User: The target is the phosphocarrier protein HPr from unclassified Acidobacteriota.

Target sequence: MIMREREVVIGHRLGLHARAAAKLVELSSKFQASIVLFRADPTNPVEADARSILSILLLSAGYGSKVGVRASGVDEEQAVESICEYLAG

Starting minibinder: SEELALMVTLEAAKFFERKGGKVSSEEAREFIEYLARELGASESERAMVREMVLELRGMSDENQRRLLRILEENL

Structure prediction before any mutation:
Amino acid sequence: MIMREREVVIGHRLGLHARAAAKLVELSSKFQASIVLFRADPTNPVEADARSILSILLLSAGYGSKVGVRASGVDEEQAVESICEYLAG
Amino acid sequence: SEELALMVTLEAAKFFERKGGKVSSEEAREFIEYLARELGASESERAMVREMVLELRGMSDENQRRLLRILEENL
């Protein structure tokens, strides 16, 4: 397997605001896989490194928006599952 | 820690806004040392402070201002 990818709808009522983004970075750091978040908007694609709080904040993912999670590494399946669960609220 | 990361981002964004996005490498290094001391960063946390400040410095003026607004709204 070369990577794992899944889409999720943001379930946090305030979206990926500062504290939610900080917790996401902390969660992401527990995995060996490299993890990328992206907005599934083909007209304005935006990607964020899940270990960079600055990138996550700039993603500007609001409540109810659809975000993709892509992970590549030995624990890629666990990373995608855990990150998607967190994002879904 | 989460709070340290948020404070670093906020203070760095303010610094770059005041400078109009024109910060030399030497100014960035001096600011990193100052900020780490003011926030009480440990030796391991100093590396995070440096990485965050340098990442923000490499961003466009527009993105630096967007981050500042995001953080000010979430304080």

Every structure here, and every gain, loss or lack of effect, is a computational estimate rather than a measurement.

What does M52I/L67I do in the binder?

Advisor: Binder M52 only grazes target I53 and L54, while L67, on helix 4, rests against target L54, L57 and L58. Together the changes are predicted to stabilize the complex greatly, and this mutant becomes the parent. I52 now packs against target I53, and I67 keeps the same leucine partners. Elsewhere, binder E3 gains a salt bridge to target R19, while T9 loses its packing against target L54 and R66 its hydrogen bond to the backbone of target L58. The isoleucines may fit this hydrophobic patch better, but neither can be credited alone.

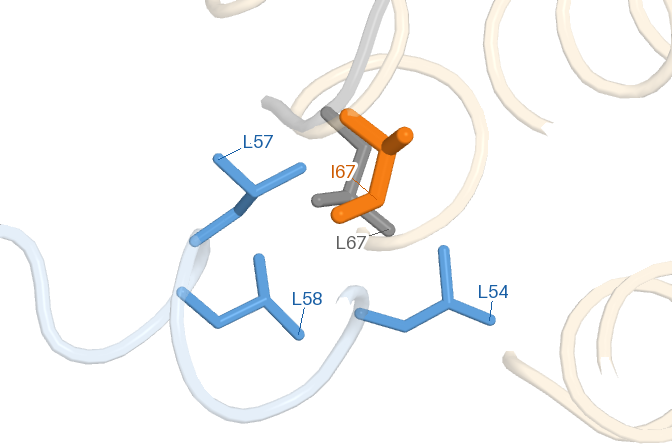
L67I beside target L54, L57 and L58, with the old side chain in gray, the new one in orange and target residues in blue. Dashes in these pictures mark polar contacts in a single prediction; a bond that most other predictions lack is treated as absent in the text.

User: What about T9M/M59W on that parent?

Advisor: Binder T9 brushes target I53 and L54, and the loop residue M59 lies against target L54 and L58. This pair is predicted to destabilize the complex severely. M9 packs against I53 and L54, and W59 adds target S55, but binder L6 loses target R19 and A22. The added bulk may nudge helix 1 out of place.

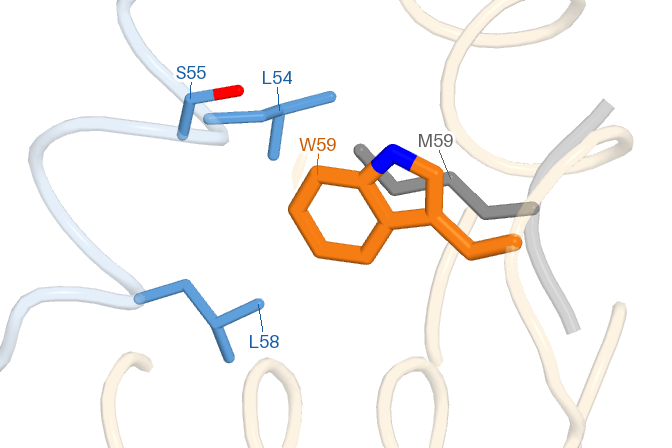
M59W with target L54, S55 and L58.

User: How does L6I/E55L fare?

Advisor: In the parent, L6 sits against target A18, R19 and A22, while E55 hydrogen-bonds to target S52 and leans on L54. The mutant is predicted to destabilize the complex strongly. It has no reliable bound arrangement, so its contacts cannot show which change is responsible.

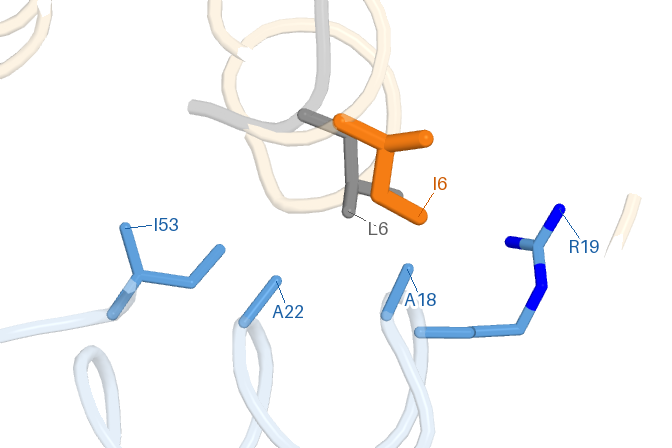
L6I near target A18, R19, A22 and I53.

User: And L6D by itself?

Advisor: This replaces the same binder leucine over target A18, R19 and A22. It is predicted to destabilize the complex greatly, leaving the binder's placement uncertain. Aspartate probably pays a high price for shedding water against two alanines, even with an arginine nearby.

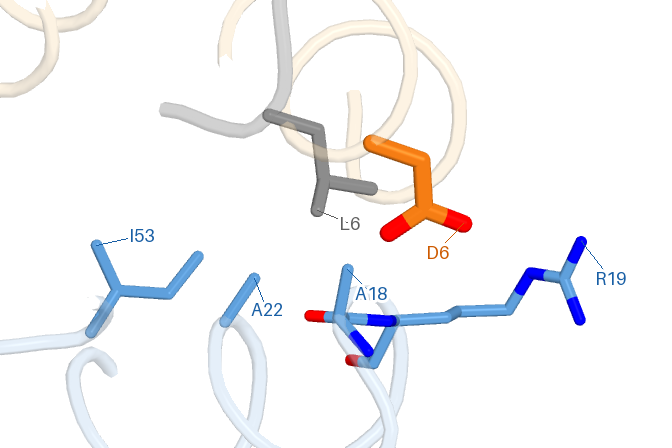
L6D near target A18, R19, A22 and I53.

User: What happens with T9Y/I67W/L71Y?

Advisor: Binder T9 lightly touches target I53 and L54, I67 meets target L54, L57 and L58, and L71 also rests on L57. These changes are predicted to destabilize the complex sharply, and no dependable bound structure emerges. Three large rings may overcrowd the patch, though their separate effects are unknown.

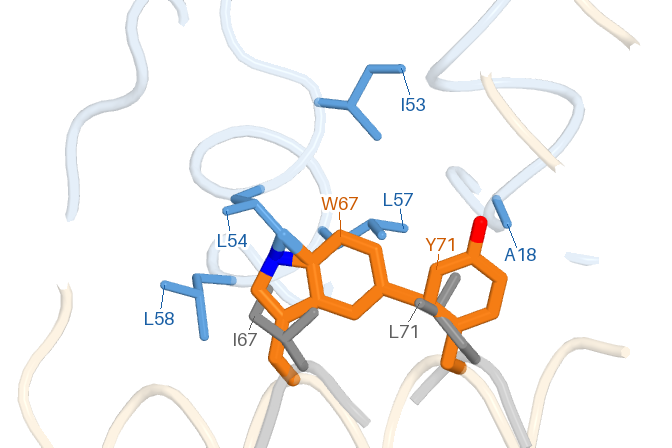
I67W/L71Y among target A18, I53, L54, L57 and L58.

User: What does E55L do alone?

Advisor: Binder E55 offers a hydrogen bond to target S52 and packing against L54. Even alone, this change is predicted to destabilize the complex heavily, with no trustworthy placement of the binder. Leucine can pack but its side chain cannot accept a hydrogen bond, which suggests that the link to S52 matters.

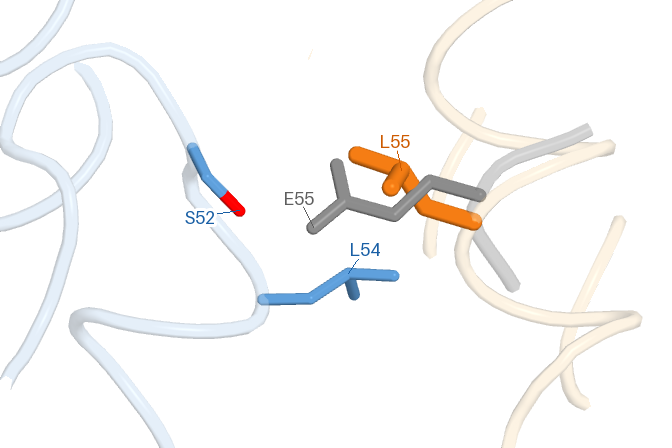
E55L next to target S52 and L54.

User: How about E3D/L71W?

Advisor: Binder E3 forms the salt bridge with target R19, and L71 contacts target L57. The combination is predicted to destabilize the complex by a wide margin. D3 keeps the bridge, whereas W71 finds no lasting partner on the target. Lost packing at L57 is a plausible cause, although the shorter acid could also contribute.

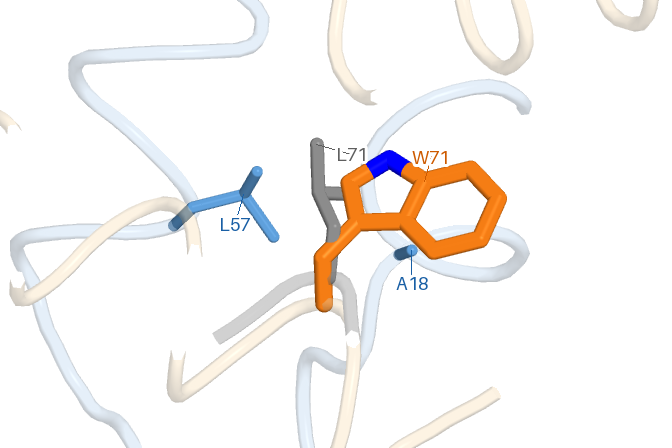
L71W with target A18 and L57.

User: What follows from reversing a charge with E2R?

Advisor: Binder E2 lies against target A22 and K23, close to the like-charged E26. The reversal is predicted to destabilize the complex. R2 retains the packing and forms a salt bridge with E26, but now sits near the positive K23. With both charges on this part of the target, it may simply trade one repulsion for another.

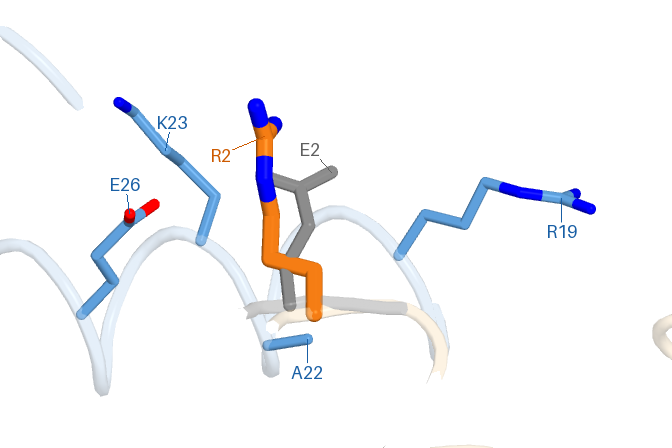
E2R facing target R19, A22, K23 and E26.

User: And I52H/N74E/L75F?

Advisor: Binder I52 packs against target I53, N74 skims target H17 and A18, and L75 has no consistent contact. This set is predicted to destabilize the complex, so the parent is still M52I/L67I. E74 packs against H17 and A18 and hydrogen-bonds to the A18 backbone, and binder T9 regains target L54. However, H52 only grazes target I53 and L54, and F75 remains unengaged. Weaker hydrophobic packing at binder position 52 may outweigh the gains.

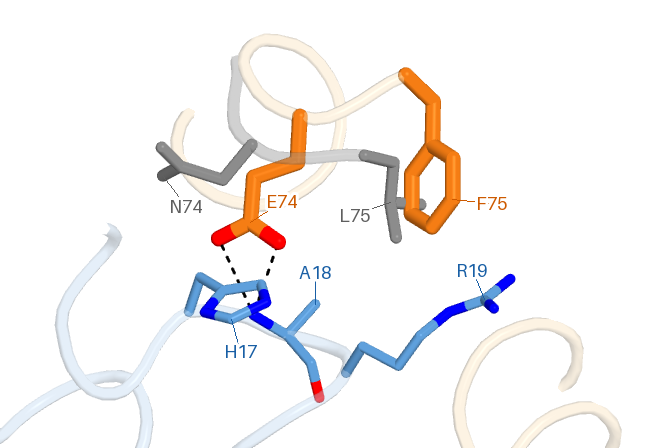
N74E/L75F beside target H17, A18 and R19.

User: What does A5R do?

Advisor: Binder A5, on helix 1, scarcely reaches target I53. Arginine here is predicted to stabilize the complex greatly, and A5R joins M52I/L67I in the parent. R5 packs against both V25 and I53 of the target. Its long aliphatic stem probably covers hydrophobic surface beyond alanine's reach, while its charged tip can stay in water.

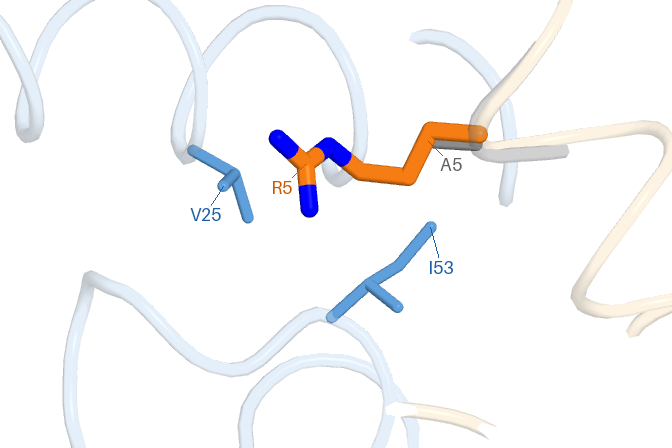
A5R with target V25 and I53.

User: What is the effect of I52F on this parent?

Advisor: Binder I52 sits against target I53. Phenylalanine is predicted to destabilize the complex severely, and the binder can no longer be placed with confidence. Being hydrophobic is apparently not enough here, as a rigid ring may not fit the space that isoleucine fills.

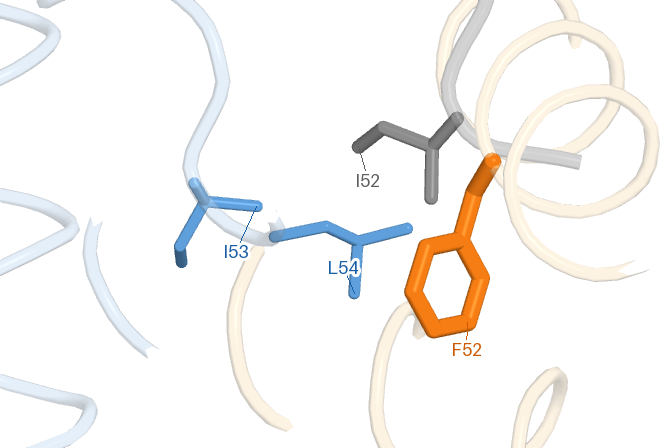
I52F next to target I53 and L54.

User: How does R5D/E55K turn out?

Advisor: Binder R5 covers target V25 and I53, and E55 engages target S52 and L54. Reversing both charges is predicted to destabilize the complex strongly, with no credible bound model. Aspartate lacks arginine's long stem, and lysine cannot accept a hydrogen bond as glutamate does, so either change could be costly.

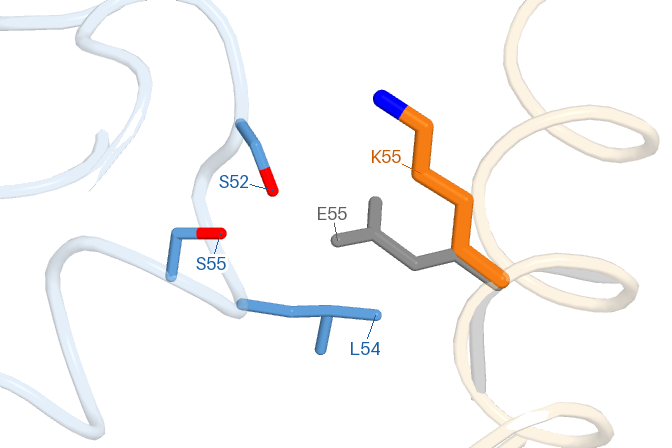
E55K near target S52, L54 and S55.

User: What about R66F/I70V?

Advisor: Binder R66 packs against target L58 and hydrogen-bonds to S60, while I70 touches target L57. Predicted stability stays about the same, and the parent is kept. F66 holds on to L58 without the hydrogen bond, V70 hardly reaches L57, and binder L71 loses L57 too. Either these contacts contribute little, or the ring's packing offsets their loss.

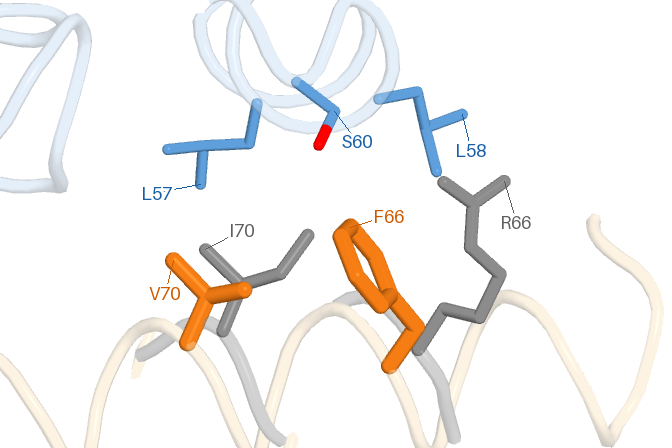
R66F/I70V with target L57, L58 and S60.

User: And the shorter acid, E2D?

Advisor: In the current parent, E2 forms a salt bridge with target R19 and rests on A22. The change is predicted to leave stability essentially unaltered and is not carried forward. D2 lies against target A22 and K23 without the bridge, suggesting that this bridge is dispensable.

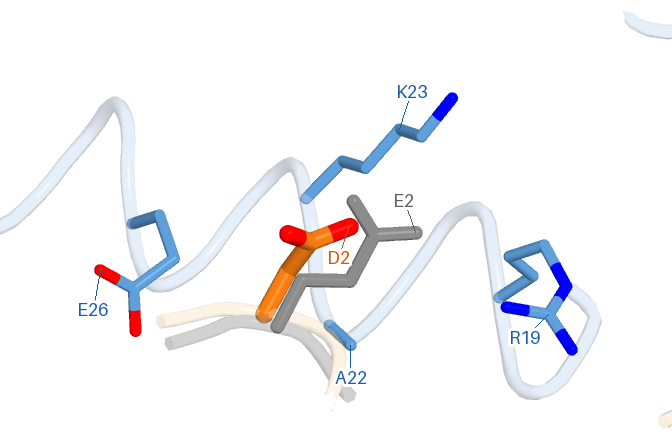
E2D facing target R19, A22, K23 and E26.

User: What does E2P do at the same position?

Advisor: It removes the binder glutamate that contacts target R19 and A22. The predicted effect is again roughly neutral, so the parent stands. P2 packs against target A22, K23 and E26. Proline is often tolerated in the first turn of a helix, and this position seems not to need a charge.

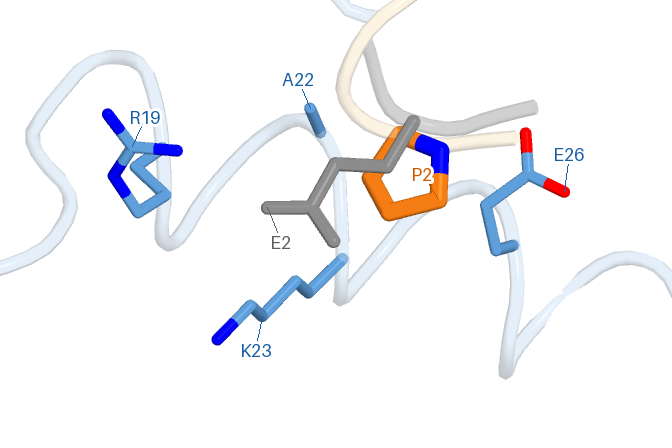
E2P alongside target R19, A22, K23 and E26.

User: How does L56V/R66Y/N74Y compare?

Advisor: Binder L56 meets target L54, R66 contacts target L58 and S60, and N74 now rests on target H17. The three changes are predicted to destabilize the complex greatly. The bound structure is too uncertain to supply an explanation. Valine might fall short of L54, or a tyrosine might crowd its neighbors.

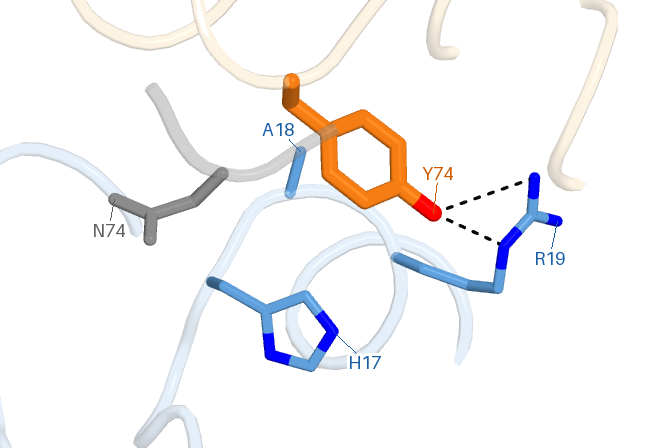
N74Y near target H17, A18 and R19.

User: What about L6Y/L56I/N74D?

Advisor: Binder L6 covers target A18, R19 and A22, with L56 against target L54 and N74 against target H17. This mutant is predicted to destabilize the complex. Y6 loses A22, and binder M59 loses target L58. Meanwhile I56 keeps L54, D74 adds packing and a backbone hydrogen bond at A18, and binder T9 picks up target I53. Tyrosine may fit the alanine surface less well than leucine, though its effect is not isolated.

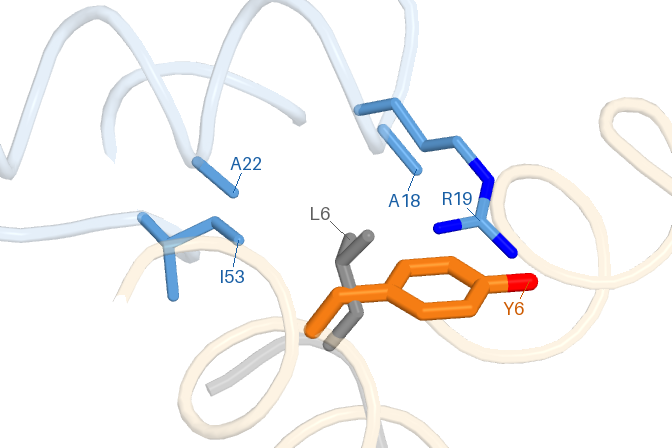
L6Y with target A18, R19, A22 and I53.

User: And E2T/R66L/N74Q?

Advisor: Binder E2 contacts target R19 and A22, R66 meets target L58 and S60, and N74 touches target H17. Together these changes are predicted to stabilize the complex, making this mutant the parent. T2 makes only glancing contact, and L66 keeps L58 without the bond to S60. Q74 stays on H17 and hydrogen-bonds to the backbone of target A18, while binder R5 gains target A22. Leucine against leucine and an uncharged backbone partner may both help, but their shares cannot be separated.

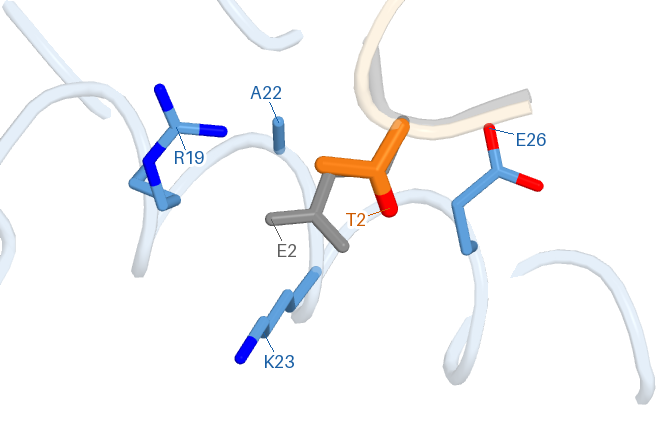
E2T facing target R19, A22, K23 and E26.

User: Which design is best overall?

Advisor: It carries E2T/A5R/M52I/R66L/L67I/N74Q, which together are predicted to stabilize the complex greatly relative to the start, with a confidently modelled interface.

Its sequence is: STELRLMVTLEAAKFFERKGGKVSSEEAREFIEYLARELGASESERAMVREIVLELRGMSDENQRLILRILEEQL

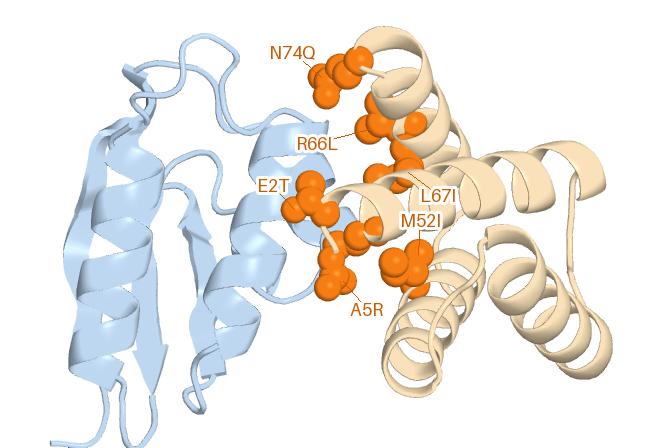
The whole final complex, with the target in pale blue, the binder in pale orange and side chains that differ from the start as orange spheres.

User: What does this target want from a binder?

Advisor: The predictions favor aliphatic side chains of moderate size over target I53, L54, L57 and L58. Binder L56, M59, L66, I67 and I70 cover the leucines, helped by N63, and isoleucine is the favored residue at binder position 52. On helix 1, they favor leucine at position 6, against target A18, R19 and A22, and arginine at position 5, the only large predicted gain traced to a single change. In the final model, R5 lies across target A22, V25 and I53 and forms a salt bridge with E26.

Around that core, the favored polar contacts are binder E55 with target S52 and binder E3 with target R19. Binder Q74 reaches the backbone of target A18, but acids make that bond in mutants predicted to be less stable, so it is no guarantee of improvement. Binder position 2 accepts several side chains, though arginine is disfavored.

The predictions argue against aspartate at binder position 6, leucine at 55 and phenylalanine at 52. They also suggest caution with large rings at 6, 9, 59, 67 and 71, although that evidence comes only from combined changes.